Fitting an antibody to a charged and greasy patch of BolA

A surface that mixes charged and oily side chains asks two things of a binder: it must cover the hydrocarbon and still leave partners or water for the charges. This site on cell division protein BolA, from Erwiniaceae, is such a surface, with lysines close to isoleucine and leucine. The binder is an antibody Fv, numbered sequentially along each of its chains, VH and VL. Residues without a chain label belong to BolA. All structures here are computed, as is every verdict on whether a mutation helps, hurts or leaves binding alone.

Target sequence: MKDSEIKKLLITSLPLEKVYVSSDSSNYFKIIAVGKIFSKLNYVQKQQLIYKQLAKYISNNTIHAISIKTYTPEEWSSNKEIGNF

Starting design: VH: EVKLVESGGGLVQPGGSLRLSCATSGFTFSSYLMAWVRQPPGKALEWLAFIYSSNNDGTTDYSASVKGRFTISRDNSQSILYLQMNTLRAEDSATYYCARGQNYEARMIYWGQGTLVTVSA VL: QVLMTQTPLSLPVSLGDQASISCRSSQSLLQSFPGDVLEWYLQKPGQSPKLLIYKASNRFSGVPDRFSGSGSGTDFTLKISRVEAEDLGVYYCFQVSLTEDTFGGGTKLEIK

Backbone model:
Amino acid sequence: MKDSEIKKLLITSLPLEKVYVSSDSSNYFKIIAVGKIFSKLNYVQKQQLIYKQLAKYISNNTIHAISIKTYTPEEWSSNKEIGNF
Amino acid sequence: EVKLVESGGGLVQPGGSLRLSCATSGFTFSSYLMAWVRQPPGKALEWLAFIYSSNNDGTTDYSASVKGRFTISRDNSQSILYLQMNTLRAEDSATYYCARGQNYEARMIYWGQGTLVTVSA
Amino acid sequence: QVLMTQTPLSLPVSLGDQASISCRSSQSLLQSFPGDVLEWYLQKPGQSPKLLIYKASNRFSGVPDRFSGSGSGTDFTLKISRVEAEDLGVYYCFQVSLTEDTFGGGTKLEIK
Repeated sequence: MKDSEIKKLLITSLPLEKVYVSSDSSNYFKIIAVGKIFSKLNYVQKQQLIYKQLAKYISNNTIHAISIKTYTPEEWSSNKEIGNF
Repeated sequence: EVKLVESGGGLVQPGGSLRLSCATSGFTFSSYLMAWVRQPPGKALEWLAFIYSSNNDGTTDYSASVKGRFTISRDNSQSILYLQMNTLRAEDSATYYCARGQNYEARMIYWGQGTLVTVSA
Repeated sequence: QVLMTQTPLSLPVSLGDQASISCRSSQSLLQSFPGDVLEWYLQKPGQSPKLLIYKASNRFSGVPDRFSGSGSGTDFTLKISRVEAEDLGVYYCFQVSLTEDTFGGGTKLEIK
């Protein structure tokens, strides 16, 4: 599965302000998601929200593993290191 | 007030090129998904391209009918959307609409009034 | 490739009738996304299209509640519970998938 397809899936399925997707190897992906929707969620809920959107591809092994970082727009704007993903 | 105004349509010969513009106002242009859609006279709507604003990299999608010939682009500093049309054919004759949408909700919420492109020898 | 087939091509009605317009995709829209990304548009004569329904069943702000969208996967329906003169025009469905985005061929709602 391509990085661009995961990006399109997430920005279409959730009201996110920004999404970055990268991979170091086939089917292992790093995801950064920025959205106001994260402001009322705890860590586990944030992770589960992203996993839920990708569940079909994880269960059929199109995605082997994902690493998820989530931010509110405020958190994102205050962390300069994230802007160079 | 959200406004979208297409321009740059006209008569062009087959094989020629044309650049359409969509001047926008009333919203933060860089934050939205933008689209081009065309409609030949008396025929169905045909989606041509999206340009996304997510990640601020402006990811693009094209219909198979125009991929390789048409290029969607945006100038966020001027709030203008473009469609560069190359290698024009008679079947490209249509009214061309720009539209603003969202990645999550709907793809084409606000529409311009259209600009007419006629490709004829 | 995802093909969208709208039926009927033309739908003659009397004012006050219920109208039902069908849109069928050649493959399930749930293959790309966990929800159906299907939209309905109305184009009145001489006007630009306007959004009615997004994500199969959500009415856009300001759209009368006589419009309702339903269906999932491959089969989708737009219903108008009581047709008014302002509802006349051509209805289009539009789908988004990971492979391509396409309009249906249109359904013309017109007076008998």

Each variant is built on and compared with the working design, the best so far, and a mutation is carried forward only if it improves on it.

The first mutation is VL Asp101 to His, in CDR-L3, where the aspartate forms a salt bridge with Lys8 on a BolA helix. Predicted affinity is far lower. The variant cannot be placed reliably on the target, but a mostly neutral histidine is probably a poor substitute for a carboxylate beside lysine.

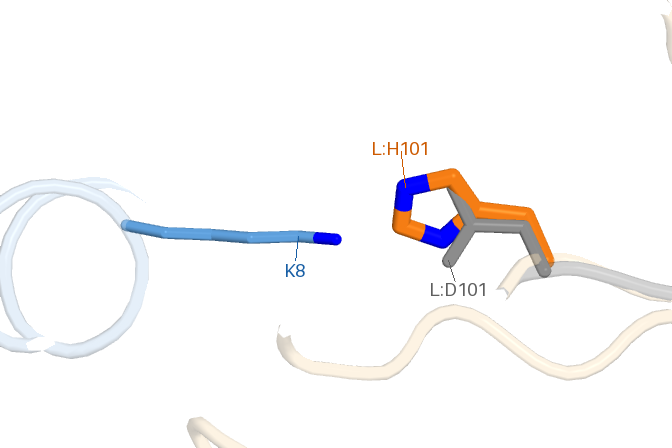
VL Asp101 to His beside Lys8, overlaid on the earlier pose, with the old side chain gray, the new one orange and target residues blue. In every panel, a dashed line is a polar contact in that particular model; some don't hold up in repeat predictions, and the text doesn't count them.

In CDR-H2, VH Asn56, which only grazes Lys18, changes to Asp. The result is a predicted loss. The new aspartate pairs with Lys7, but VH Asp57 gives up its own bridge to that lysine, and CDR-L1 loses backbone hydrogen bonds to Tyr57. Despite some new contacts elsewhere, the added charge seems to displace a salt bridge rather than add one.

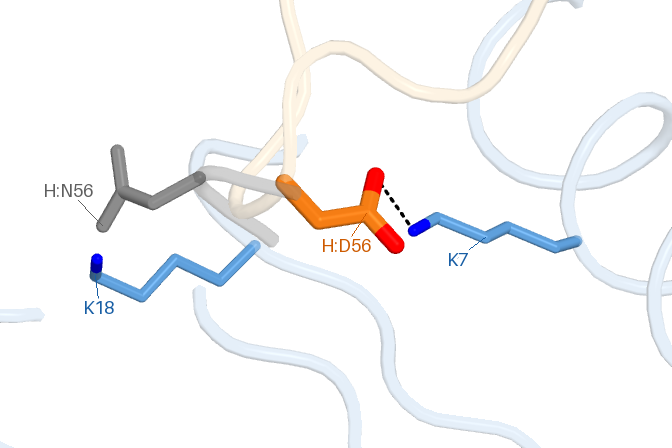
VH Asn56 to Asp, with Lys7 and Lys18.

Its neighbor VH Asn55, lightly touching Lys18 and Tyr20, is replaced by Val. This is expected to reduce affinity. Valine rests against Glu17 and makes a backbone hydrogen bond with Lys18, while contacts with Ser13, Gln53 and Lys56 disappear elsewhere. Those distant losses may outweigh the local gain.

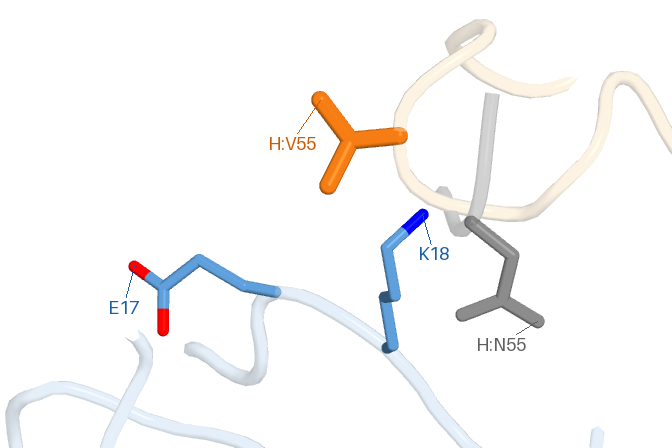
VH Asn55 to Val near Glu17 and Lys18, with the old binder overlaid on the new pose.

VH Asn103 to Gln lengthens a CDR-H3 side chain that lies against Ile11. A large predicted loss follows. No dependable model of the complex emerges, so it is only a guess that the extra methylene crowds a snug spot.

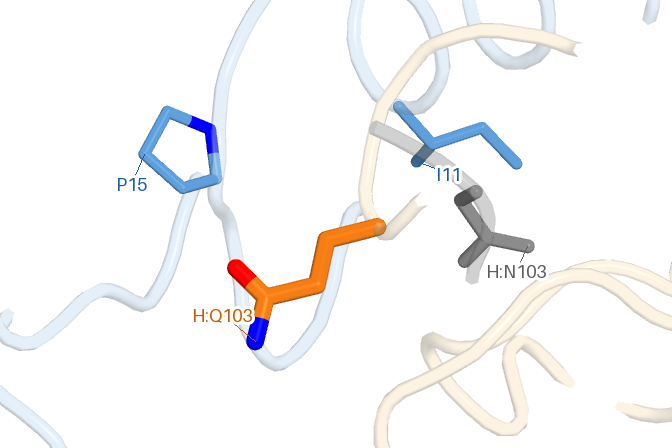
VH Asn103 to Gln, with Ile11 and Pro15.

In CDR-L1, VL Pro34 touches Ser13 and Gln53, and it becomes Glu. Predicted affinity is lower. Glutamate keeps only the Gln53 contact, and although its neighbors find new packing, VL Gln31 and VL Ser32 lose backbone hydrogen bonds to Lys56 and Tyr57, respectively. Proline's rigid ring may hold the loop in shape for those bonds.

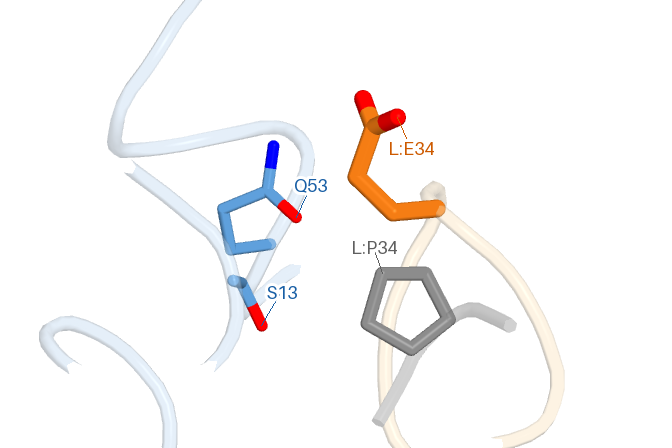
VL Pro34 to Glu near Ser13 and Gln53, with the old binder overlaid on the new pose.

VL Leu98 to Pro alters a CDR-L3 residue that leans on Glu5 and Lys8. The mutation is expected to reduce affinity. Proline hardly reaches either residue, and VL Lys55 loses its hydrogen bond to Thr12. Leucine's length probably matters for covering the hydrocarbon stems of these charged side chains.

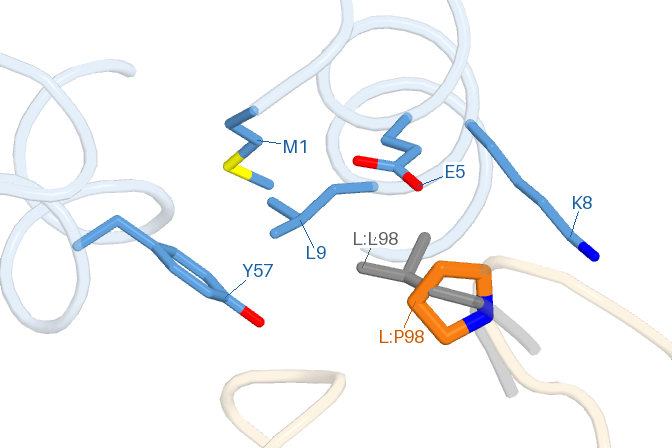
VL Leu98 to Pro, with Glu5, Lys8 and nearby target residues.

VL Pro34, the residue against Ser13 and Gln53, now changes to Thr. Predicted affinity drops steeply. Threonine hydrogen bonds to the Ser13 backbone and its neighbors make new contacts, but VL Gln31 and VL Ser32 lose their backbone bonds to Lys56 and Tyr57. Both replacements thus disturb the same attachment, which supports a shaping role for proline.

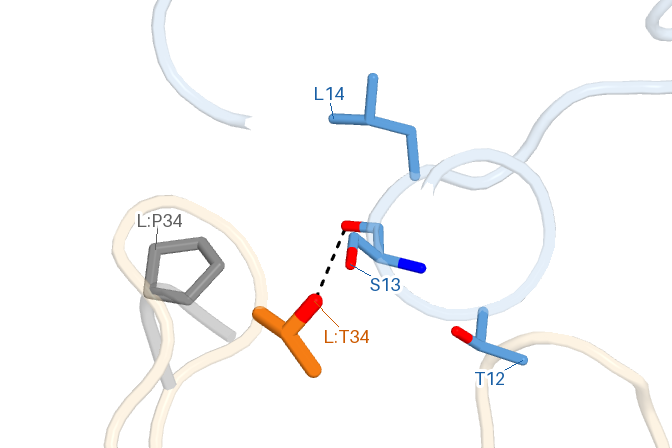
VL Pro34 to Thr near Thr12, Ser13 and Leu14, with the old binder overlaid on the new pose.

Back in CDR-H2, VH Thr59 just brushes Lys7 and is mutated to Asp. This gives a predicted gain, and the variant becomes the working design. Aspartate forms a salt bridge with Lys7 at no cost to other contacts. Unlike the acid at VH position 56, it appears able to share the lysine with VH Asp57.

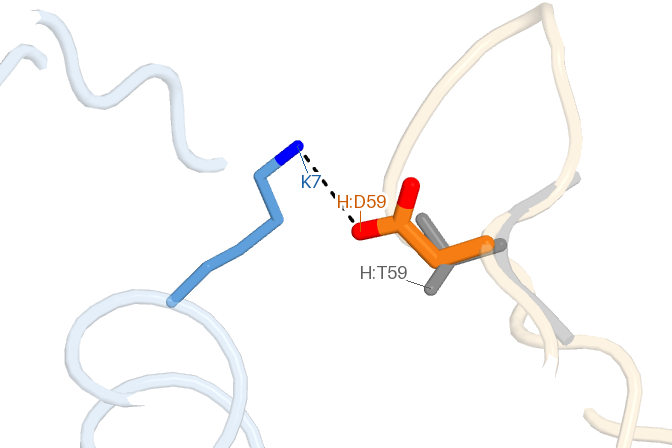
VH Thr59 to Asp, with Lys7.

VL Lys55, in CDR-L2, hydrogen bonds to the Thr12 backbone and is swapped for Leu. Predicted affinity is much lower. The binding pose is too uncertain to interpret, though leucine has no side-chain donor and would presumably leave that carbonyl without its partner.

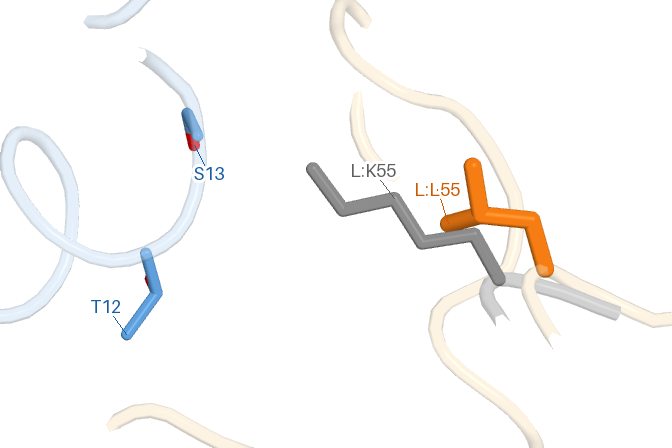
VL Lys55 to Leu, with Thr12 and Ser13.

VH Asp59 to Phe puts a ring in place of the acid bridging to Lys7. Predicted affinity is about the same, so aspartate stays. Phenylalanine lies against Ser4, Lys8 and Ile11, and that packing seems to make up for the lost salt bridge.

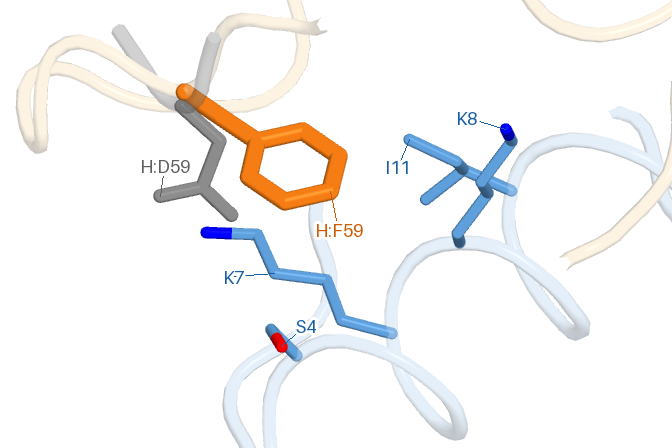
VH Asp59 to Phe, with Ser4, Lys7, Lys8 and Ile11.

VH Ser53 to Gly changes a CDR-H2 residue with no consistent contact with BolA. It is expected to enhance affinity and joins VH Asp59 in the working design. Glycine makes no steady contact either, but VH Tyr52 now reaches Lys8, VH Ser54 forms a backbone hydrogen bond with Lys18, and VH Asn55 bonds to the Leu16 backbone. Glycine's freedom probably lets the loop settle against the target's strand.

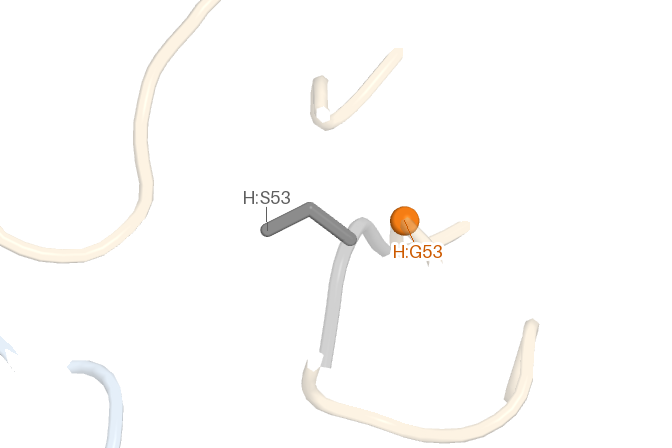
VH Ser53 to Gly, with no target residue close enough to draw.

VH Asn55 now bonds to Leu16, touches Glu17 and pairs backbone to backbone with Val19. Changing it to Lys brings a predicted loss. Lysine makes only a backbone hydrogen bond with Lys18, and VH Tyr52 slips off Lys8. Taken with the valine variant, this suggests that a small amide fits best beside the strand.

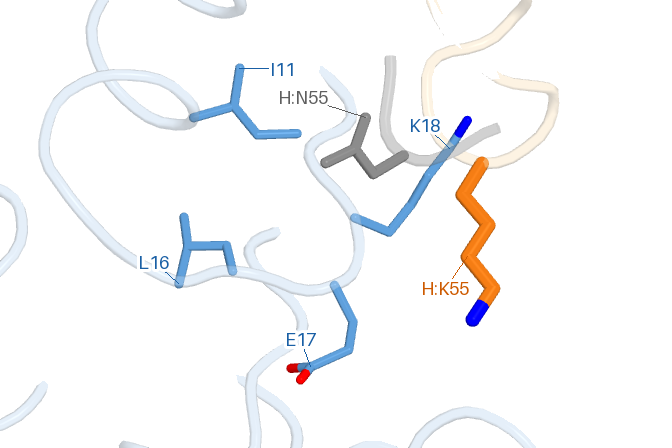
VH Asn55 to Lys, with Ile11, Leu16, Glu17 and Lys18.

In CDR-H3, VH Tyr104 covers Ser13, Leu14 and Pro15, and it is trimmed to Phe. Predicted affinity is essentially unchanged, and tyrosine remains. Phenylalanine covers the same residues, so the hydroxyl appears dispensable.

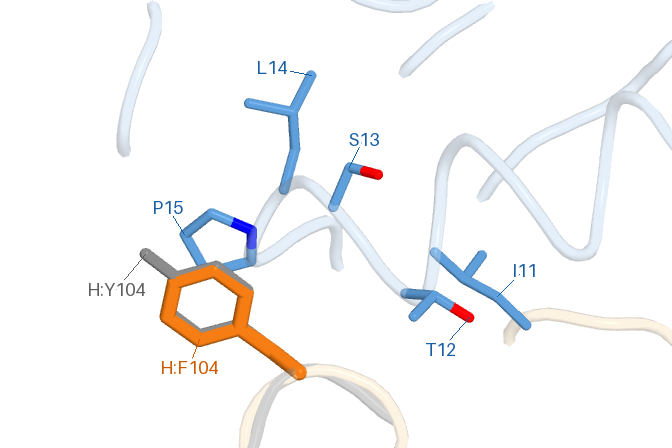
VH Tyr104 to Phe, with Ser13, Leu14, Pro15 and their neighbors.

VH Tyr104 to Met sets a flexible chain over that same Ser13 to Pro15 stretch. The predicted loss is large. Methionine still touches these residues, but contacts elsewhere with Lys8, Thr12 and Leu16 vanish. A flat, rigid ring may brace the wider interface in a way that hydrophobicity alone cannot.

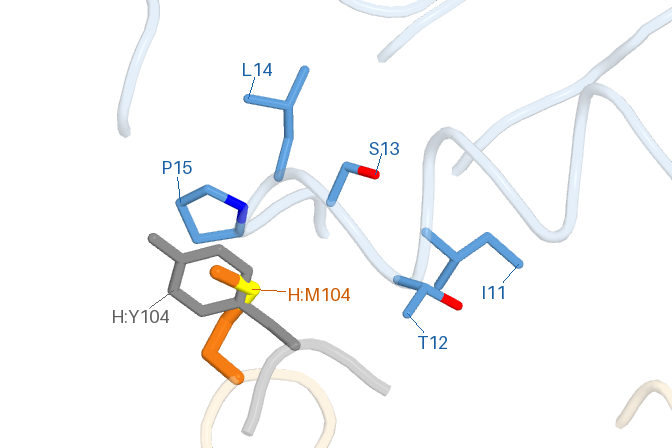
VH Tyr104 to Met, with Ser13, Leu14, Pro15 and their neighbors.

VH Asp59, the partner of Lys7, is changed to Tyr. Predicted affinity falls sharply. Tyrosine touches only Ser4, and the contacts that arrived with VH Gly53 are lost, with just a new bond to the Glu17 backbone in return. It apparently lacks the compensating packing of phenylalanine, though that ring was tested before the glycine was present, so the hydroxyl alone cannot be blamed.

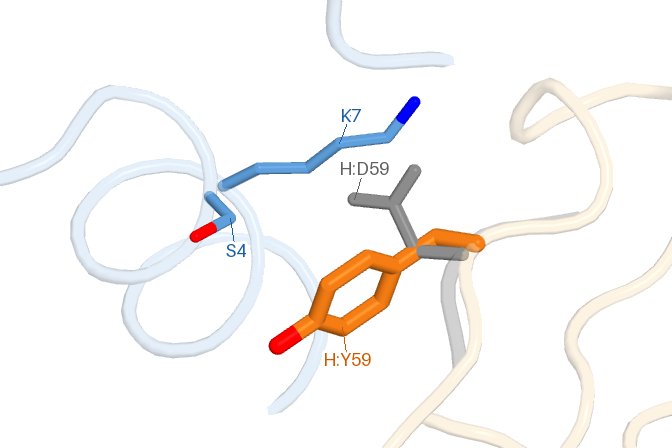
VH Asp59 to Tyr, with Ser4 and Lys7.

The best design overall carries VH Thr59 to Asp and VH Ser53 to Gly. Its predicted affinity is higher than the starting design's, and its modelled interface is moderately confident.

Final design: VH: EVKLVESGGGLVQPGGSLRLSCATSGFTFSSYLMAWVRQPPGKALEWLAFIYGSNNDGDTDYSASVKGRFTISRDNSQSILYLQMNTLRAEDSATYYCARGQNYEARMIYWGQGTLVTVSA VL: QVLMTQTPLSLPVSLGDQASISCRSSQSLLQSFPGDVLEWYLQKPGQSPKLLIYKASNRFSGVPDRFSGSGSGTDFTLKISRVEAEDLGVYYCFQVSLTEDTFGGGTKLEIK

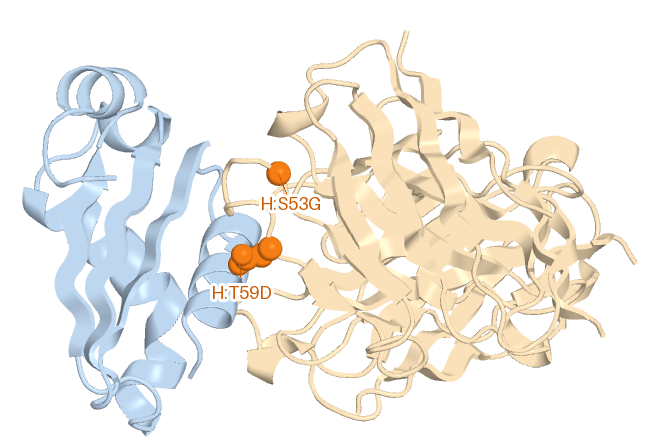
The final complex, with BolA pale blue, the antibody pale orange and the side chains that differ from the start as orange spheres.

For this target, the predictions favor well-placed acids around the helix lysines: VH Asp57 and VH Asp59 for Lys7, and VH Asp61 and VL Asp101 for Lys8. They favor an aromatic ring at VH 104, a short asparagine at VH 103 against Ile11, leucine at VL 98 and a hydrogen bond donor at VL 55 for the Thr12 backbone. Loop shape appears to count too, with glycine at VH 53, asparagine at VH 55 and proline at VL 34. They disfavor an acid at VH 56 that competes for Lys7, tyrosine at VH 59, methionine at VH 104, and new local contacts that come at the expense of established backbone hydrogen bonds.